Q: The target is UPF0358 protein EF_2458, or possibly one domain of it. Target sequence: MDEGISKKFAIQLLEDDAERIKMLIRNQKNSLCISQCKAFEEVVDTQMYGFSRQVTYATRLGILTNDEGHRLLSDLERELNQLYTDVYEETQEKNEIGKEG
Starting binder sequence: NSSSPSSDDEALLILLLLQAEDLMPLADVLEKIAKDKGFPPKYEEKIDAIKKIIESIMEEISPDMIEEEVEVHDELWDALIKIFQEMQKQQ

Folding the sequences together gives this model.
Amino acid sequence: MDEGISKKFAIQLLEDDAERIKMLIRNQKNSLCISQCKAFEEVVDTQMYGFSRQVTYATRLGILTNDEGHRLLSDLERELNQLYTDVYEETQEKNEIGKEG
Amino acid sequence: NSSSPSSDDEALLILLLLQAEDLMPLADVLEKIAKDKGFPPKYEEKIDAIKKIIESIMEEISPDMIEEEVEVHDELWDALIKIFQEMQKQQ
């Protein structure tokens, strides 16, 4: 109906996908293979490629401006990098139980 | 503009189609993992059933089903990820 509703719904779809990718990484801290597991990396890469495709097409279709699309992509990449860092640090913290110092 | 609403509906349908298409590579990756690592056949069977649903969505997507398609997409993604998590636990 309204142009604003359709745009908002499309952005929500993209944000939901981004959140799902982030949850893949968050769920790994209780499992096993963070970034070291080839299978996990392939799953994340597949989802990241799909997300970038969705943003590209949403921009070409006029749902998003170029700036909005760029921001969604760079925000997700930055958040994923932070999540990888957070999980890595938690793993190191558990392994680096205080040496007497 | 009336061209805008029609264009928005078509754009949403294309976006949903892309999301459904992106489930297929995920399913393919999981199927490859199940085969390469020799997991029980039930994992490939579940993945294959999900792939058939993905194909059905891609053939049946329409403007009056957008919200239902979003829910189905979410359920399929969750199902695939659950399969992945179960395979990870068995390693």
């Amino acid at each position: 109906m309204d142009e604003g509703i359709s745009k908002k719904f499309a952005i929500q779809l993209l944000e939901d996908d981004a959140e799902r990718i982030k949850m893949l990484i968050r769920n790994q801290k209780n499992s096993l293979c963070i970034s070291q597991c080839k299978a996990f990396e392939e799953v994340v890469d597949t989802q990241m490629y799909g997300f970038s495709r969705q943003v590209t097409y949403a921009t070409r279709l006029g749902i998003l401006t170029n700036d909005e699309g760029h921001r969604l992509l760079s925000d997700l990449e930055r958040e994923l990098n932070q999540l990888y860092t957070d999980v890595y640090e938690e793993t190191q913290e558990k392994n680096e139980i205080g040496k007497e110092g | 503009n009336s061209s805008s609403p029609s264009s928005d509906d078509e754009a949403l349908l294309i976006l949903l189609l892309l999301q459904a298409e992106d489930l297929m590579p995920l399913a393919d990756v999981l199927e490859k993992i199940a085969k390469d690592k020799g997991f029980p056949p039930k994992y490939e069977e579940k993945i294959d059933a999900i792939k058939k649903i993905i194909e059905s969505i891609m053939e049946e997507i329409s403007p009056d089903m957008i919200e239902e398609e979003v829910e189905v997409h979410d359920e399929l993604w969750d199902a695939l990820i659950k399969i992945f998590q179960e395979m990870q636990k068995q390693q």
Everything said here about structure and binding comes from computation, not measurement, so whether any of these designs really binds is unknown. The first candidate carries p.Leu15Met/p.Leu18Arg, two substitutions one turn apart on the binder's helix 1. How does it fare against the starting design, which is the first parent?

A: It is predicted to bind much worse, so the parent stays. In the parent, Leu15 lies against the target's Ala10 and Gln54, and Leu18 against the target's Gln54 and Tyr57. The model finds no reliable placement for the candidate, so its new contacts can't be read. One plausible reason is that Arg18 puts a charge where a greasy side chain had been, but the two substitutions are not separated.

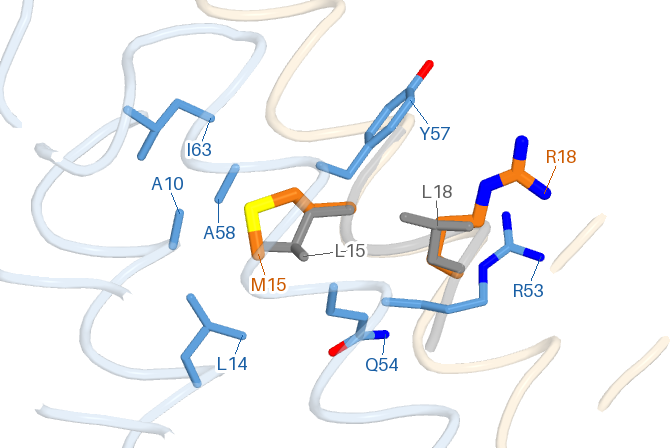
Close-up of p.Leu15Met/p.Leu18Arg near the target's Ala10, Gln54 and Tyr57, with the old side chains gray, the new ones orange and the target's residues blue. In every panel, a dashed line is a polar contact in that particular model; a bond that most other predictions lack is treated as absent in the text.

Q: Next is p.Ile14Gly/p.Phe84Tyr. Position 14 is on helix 1 and position 84 is on helix 3. What happens?

A: The candidate comes out ahead in the prediction and becomes the parent. Ile14 touched the target's Leu61, while Gly14 has only a faint contact with the target's Tyr57. On helix 3, Phe84 rested on the target's Phe40. Tyr84 instead hydrogen-bonds to the backbone of Phe40 and leans on the target's Val43. The added hydroxyl may help, since it allows a polar contact that phenylalanine cannot make. Leu15 also gains contact with Tyr57, and Ala11 loses Leu61. The gain belongs to the pair, not to either change alone.

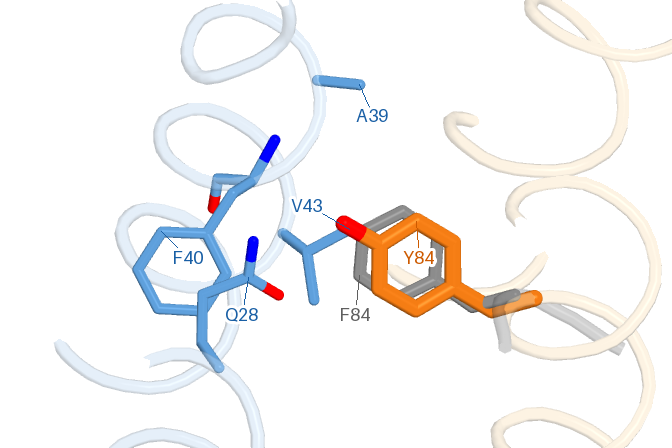
Close-up of p.Phe84Tyr with the target's Gln28, Ala39, Phe40 and Val43.

Q: What does p.Asp8Glu do, near the start of helix 1?

A: It scores about level with the parent, which is kept. Asp8 touches the target's Ser6 and sits close to the target's Glu3, a like charge. Glu8 still touches Ser6. The charge is unchanged and the contact is small, which probably explains why so little moves.

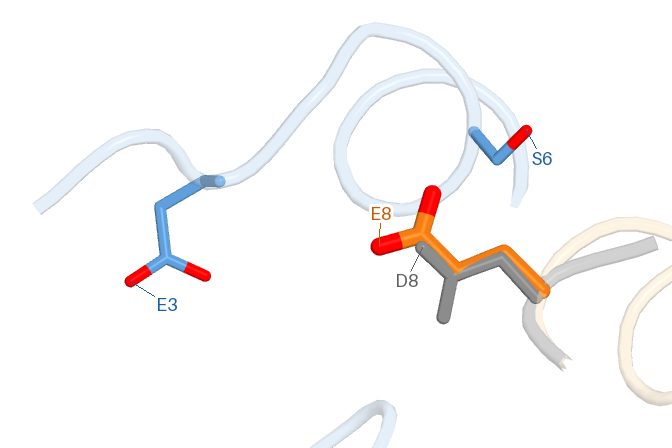
Close-up of p.Asp8Glu beside the target's Glu3 and Ser6.

Q: The next candidate has p.Gly14His/p.Leu15Phe, neighbors on helix 1. How does it compare?

A: Predicted affinity is much lower, and the parent remains. Gly14 barely meets the target, but Leu15 is buried among the target's Ala10, Leu13, Leu14, Gln54 and Tyr57. The model gives no trustworthy arrangement for His14 or Phe15. Both new side chains are bulkier, so crowding is a reasonable guess, though the pair cannot show which one matters more.

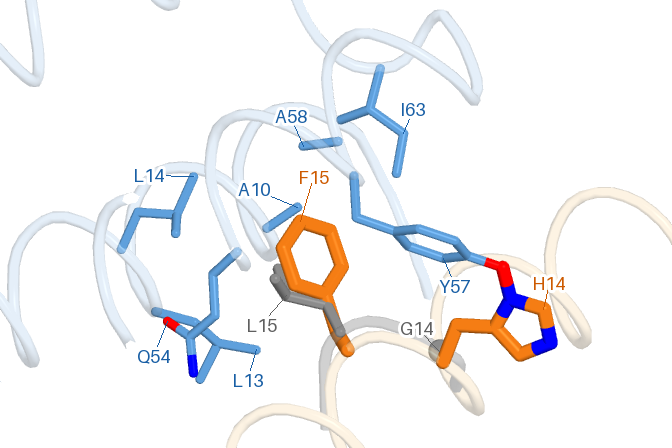
Close-up of p.Gly14His/p.Leu15Phe around the target's Ala10, Leu13, Leu14, Gln54 and Tyr57.

Q: And p.Leu30Ile/p.Asp74Glu, one on helix 1 and one on helix 3?

A: This candidate falls far behind in the prediction and is not carried forward. Leu30 only grazes the target's Val43, whereas Asp74 forms a salt bridge with the target's Arg20. With the substitutions in place, no dependable pose emerges. Both are conservative in chemistry, and the parent's contacts don't explain so large a drop or show which change causes it.

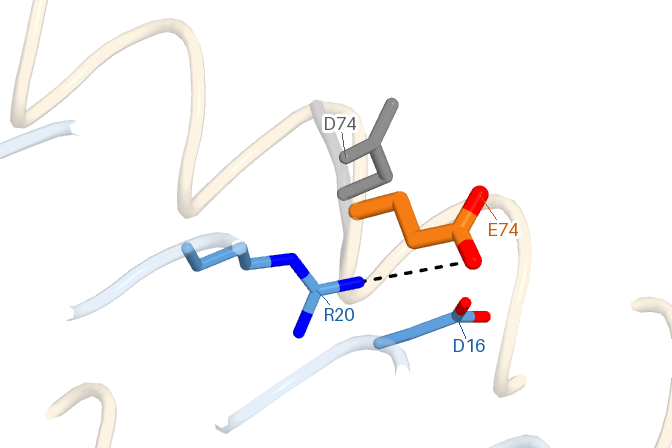
Close-up of p.Asp74Glu near the target's Asp16 and Arg20.

Q: p.Leu12Glu is a single substitution on helix 1. What is its effect?

A: It is predicted to weaken binding severely, so the parent holds. Leu12 nestles against the target's Ser6, Phe9 and Ala10. The model cannot place Glu12 with confidence. The likely problem is a negative charge in a largely greasy spot, where it would have to give up water.

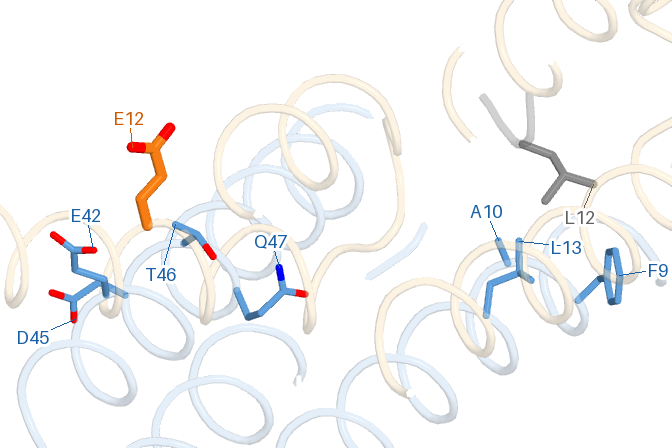
Close-up of p.Leu12Glu, laid onto the earlier design's pose, with the target's Phe9, Ala10 and Leu13 among the residues drawn.

Q: Now p.Ala11Asn/p.Trp77Arg, on helices 1 and 3. Better or worse?

A: Worse in the prediction, and the parent is unchanged. Ala11 touches the target's Ile63, and Asn11 reaches both Leu61 and Ile63. Trp77 covers the target's Arg20 and Leu24. Arg77 gains a salt bridge with the target's Asp17 but loses Leu24 and sits near Arg20, another positive charge. That repulsion, together with the lost greasy surface, may outweigh the new salt bridge. Leu15, Pro25 and Leu26 each lose a contact too, and the two substitutions are not tested apart.

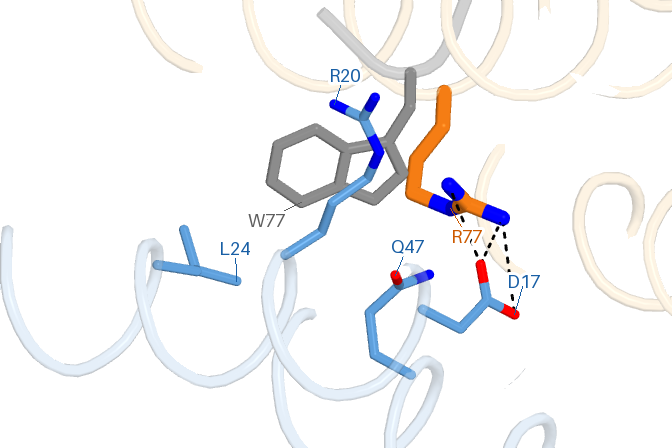
Close-up of p.Trp77Arg with the target's Asp17, Arg20, Leu24 and Gln47.

Q: p.Asp8Glu returns, this time joined by p.Val70Ala on helix 3. Does the combination change anything?

A: Hardly: it ranks about even with the parent, which stays. Glu8 touches the target's Glu3 and Ser6 and hydrogen-bonds to Ser6, though it remains close to Glu3's like charge. Val70 rests on the target's Leu13, and the smaller Ala70 barely reaches Phe9 and Leu13. Since p.Asp8Glu alone was also level, trimming Val70 seems to cost little here.

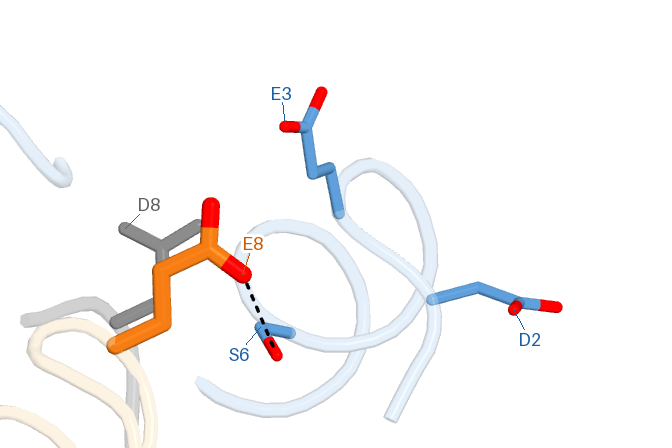
Close-up of p.Asp8Glu beside the target's Asp2, Glu3 and Ser6.

Q: What about p.Gln19Lys, in the middle of helix 1?

A: It is predicted to strengthen binding and becomes the new parent. Gln19 hydrogen-bonds to the backbone of the target's Leu13 and to the side chain of the target's Gln54. Lys19 gives these up for a salt bridge with the target's Asp17. Pairing opposite charges is the probable benefit. Elsewhere, Trp77 gains a hydrogen bond to the target's Gln47 and Asp74 rests on Arg20, while Leu16, Leu26 and His73 each lose a contact.

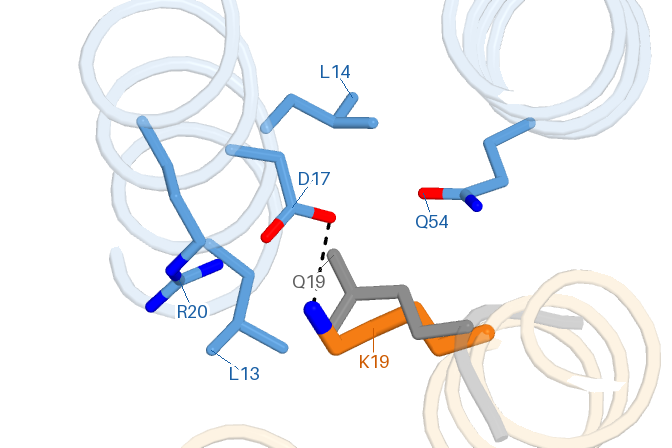
Close-up of p.Gln19Lys with the target's Leu13, Asp17 and Gln54 among the residues drawn.

Q: p.Leu26Val shortens a side chain further along helix 1. What follows?

A: The candidate scores far below the parent and is dropped. Leu26 lies on the target's Val43; Val26 touches the target's Gln47 instead. Losing a greasy contact to a smaller side chain fits the direction of the result, but one swapped contact hardly accounts for its size.

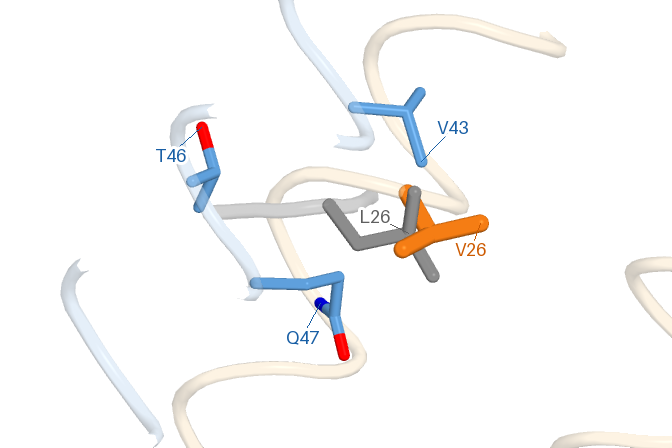
Close-up of p.Leu26Val near the target's Val43, Thr46 and Gln47.

Q: How does p.Asp22Phe do, also on helix 1?

A: Predicted affinity is far lower, and the parent stays. Asp22 sits against the target's Gly50, forms a salt bridge with the target's Arg53 and hydrogen-bonds to the target's Gln54. Phe22 touches Tyr49, Gly50 and Arg53 but can make neither polar interaction through its side chain. Glu21 loses its own salt bridge with Arg53 as well. The loss of negative charge beside an arginine is the likely cause.

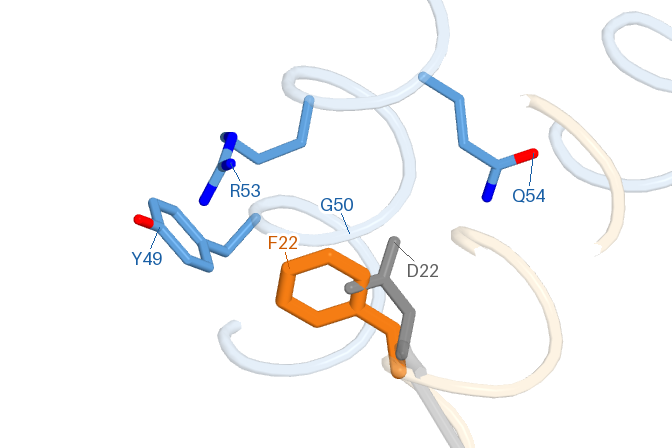
Close-up of p.Asp22Phe with the target's Tyr49, Gly50, Arg53 and Gln54.

Q: Back at position 8, what does p.Asp8Thr do?

A: It neither gains nor loses noticeably in the prediction, so the parent is retained. Asp8 touches the target's Ser6, and Thr8 touches both Glu3 and Ser6. Removing the charge makes no clear difference, which suggests that this edge of the interface is tolerant. Lys19 picks up contact with Gln54, while Leu15 loses Ala10.

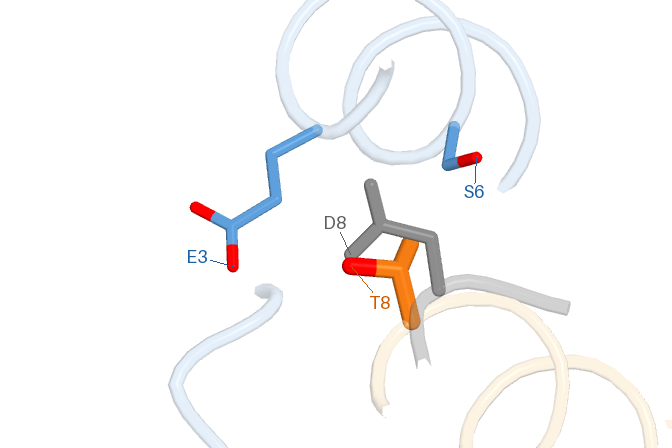
Close-up of p.Asp8Thr beside the target's Glu3 and Ser6.

Q: Position 12 also comes up again, now as p.Leu12Phe. Does a greasy replacement work?

A: No, it comes out far behind in the prediction, and the parent remains. Leu12 touches the target's Phe9 and Ala10 here, and no reliable pose is found with Phe12. Glutamate also failed at this position, so greasiness alone does not seem to be enough. The larger ring may simply lack room.

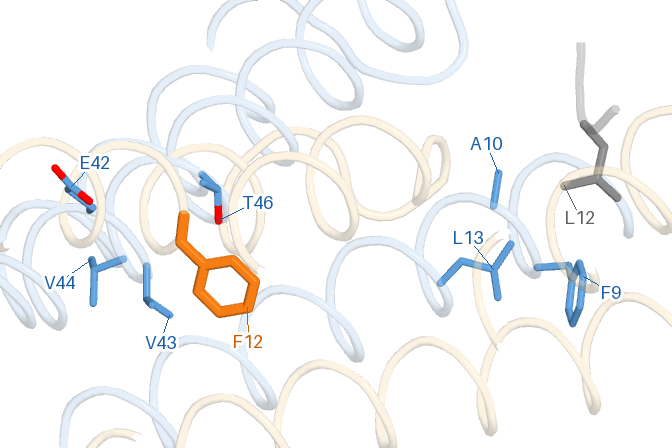
Close-up of p.Leu12Phe, laid onto the earlier design's pose, with the target's Phe9, Ala10 and Leu13 among the residues drawn.

Q: p.Asp22Glu keeps the charge at position 22 but lengthens the side chain. What is the result?

A: It is predicted to bind worse, so Asp22 stays in the parent. Glu22 keeps its contact with the target's Gly50 and its hydrogen bond to Gln54, but the salt bridge with Arg53 is gone, and it now sits near the like charge of the target's Asp17. The extra length may prevent it from meeting both polar partners at once.

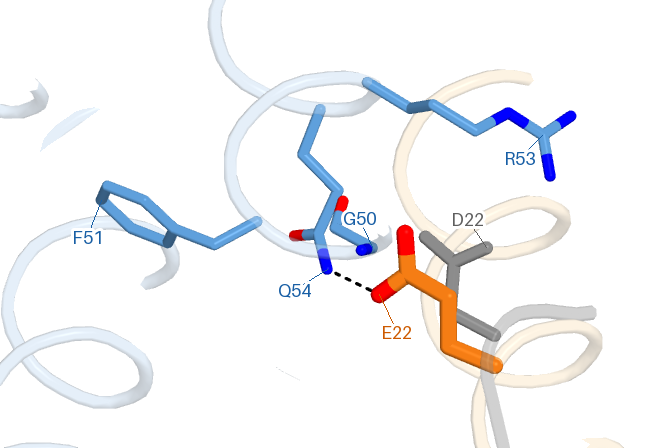
Close-up of p.Asp22Glu with the target's Gly50, Phe51, Arg53 and Gln54.

Q: What happens with p.Val29His, later in helix 1?

A: This candidate is predicted to bind much worse and is set aside. Val29 lies against the target's Glu42, Val43 and Thr46. His29 keeps the first two, loses Thr46 and gains a hydrogen bond to the backbone of the target's Ala39. A more polar side chain may suit this spot poorly, although the modest change in contacts does not explain the scale of the drop.

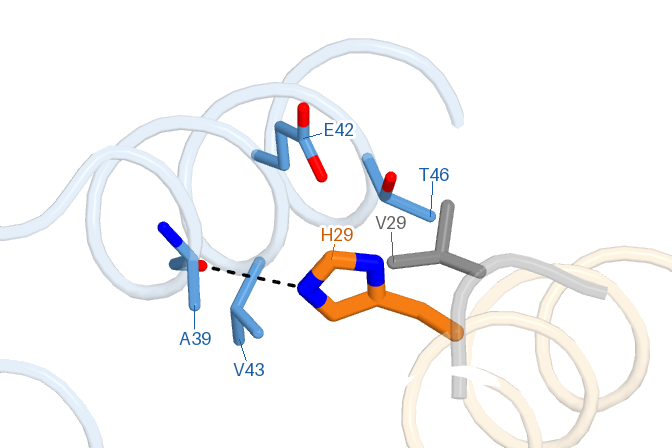
Close-up of p.Val29His near the target's Ala39, Glu42, Val43 and Thr46.

Q: Next, p.Ala11Tyr/p.Ile81Trp places a large aromatic on each of helices 1 and 3. How does it rank?

A: Far below the parent, in the prediction, so nothing is carried forward. Tyr11 extends Ala11's contact with the target's Ile63 to Ala10, Ala58 and Leu61. Trp81 keeps Ile81's contact with the target's Leu24 and adds Met23 and Asn27. Yet the whole binder shifts, and Asp22 loses its salt bridge with Arg53. Bulk may be forcing that shift, so more local contact need not mean better predicted binding. The pair leaves the blame unassigned.

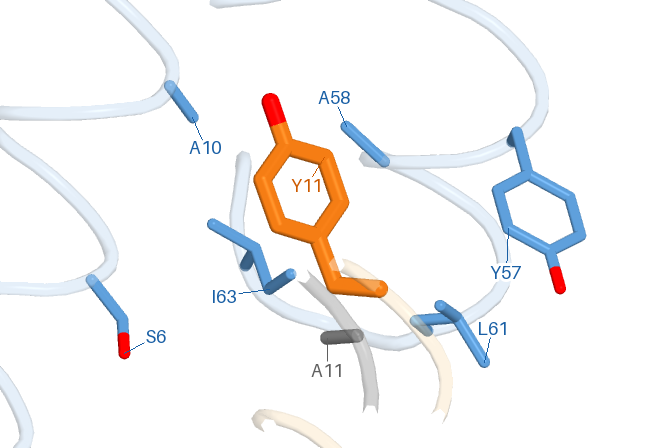
Close-up of p.Ala11Tyr with the target's Ser6, Ala10, Tyr57, Ala58, Leu61 and Ile63.

Q: And p.Asp8Gly/p.Ala11Met, both near the start of helix 1?

A: Predicted affinity is higher, and this candidate becomes the parent. Gly8 barely meets the target's Ser6, where Asp8 had made contact. Met11 reaches the target's Lys7, Leu61 and Ile63, against only Ile63 for Ala11, and its backbone hydrogen-bonds to Tyr57. The longer greasy side chain is a likely contributor, especially as earlier changes at position 8 alone were neutral. Still, glycine was not tried there by itself, so the credit stays shared.

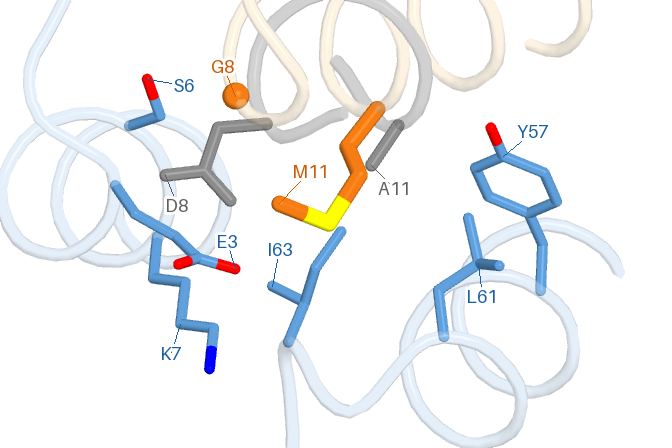
Close-up of p.Asp8Gly/p.Ala11Met with the target's Ser6, Lys7, Tyr57, Leu61 and Ile63 among the residues drawn.

Q: Against this parent, how does p.Asp22Glu do?

A: It again scores below, and the parent stands. This time Glu22 keeps Gly50 and the salt bridge with Arg53 but loses the hydrogen bond to Gln54. Met11's backbone hydrogen bond to Tyr57 disappears too. In both tests glutamate holds only one of aspartate's two polar partners, which again suggests that the shorter acid fits better.

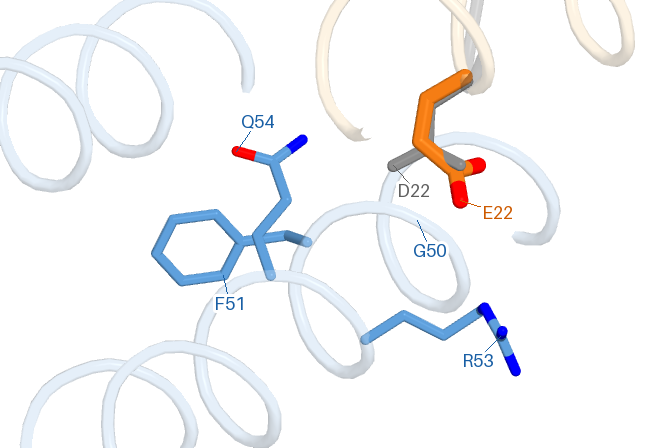
Close-up of p.Asp22Glu in the later parent, with the target's Gly50, Phe51, Arg53 and Gln54.

Q: Which design ends up best, and what does this target want from a binder?

A: The best is the parent carrying p.Asp8Gly/p.Ala11Met, together with the earlier p.Ile14Gly/p.Phe84Tyr and p.Gln19Lys. It is predicted to bind far better than the starting design. Final binder sequence: NSSSPSSGDEMLLGLLLLKAEDLMPLADVLEKIAKDKGFPPKYEEKIDAIKKIIESIMEEISPDMIEEEVEVHDELWDALIKIYQEMQKQQ

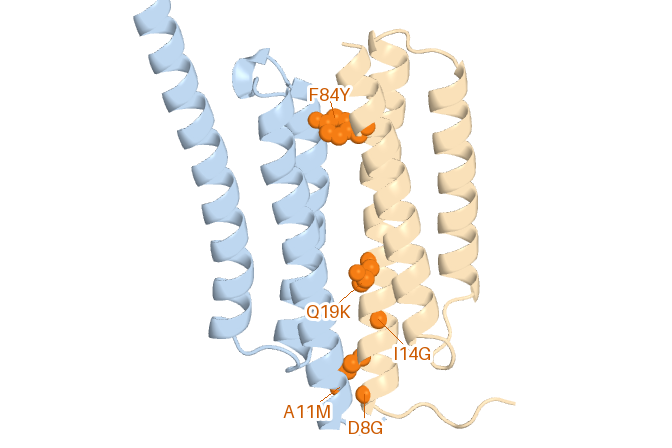
The whole final complex, with the target pale blue, the binder pale orange and the side chains that differ from the start shown as orange spheres.

A: The predictions favor a greasy stripe along helix 1. Leucine is preferred at position 12, where both a charge and a larger ring fail, and at position 26, where valine falls short. Valine is preferred to histidine at 29. Leucines 15 and 18 touch the target's Gln54 and Tyr57 and look worth keeping, though they were changed only alongside other residues. Methionine at 11 suits the patch formed by the target's Lys7, Leu61 and Ile63, with the same caution about paired changes.

Around that stripe, charges should match their partners. Lysine at 19 answers the target's Asp17. Aspartate at 22 serves the target's Arg53 and Gln54 better than glutamate or phenylalanine does. Glu21 also pairs with Arg53, and Asp78 with the target's Arg20.

On helix 3, Trp77 covers Arg20 and Leu24, and Tyr84 meets the target's Gln28 and Val43; both look useful, but neither was tested alone. Positions 8 and 70 appear forgiving. The predictions advise against putting charge or extra bulk into the greasy stripe, placing like charges together, or adding large aromatics that might shift the whole binder.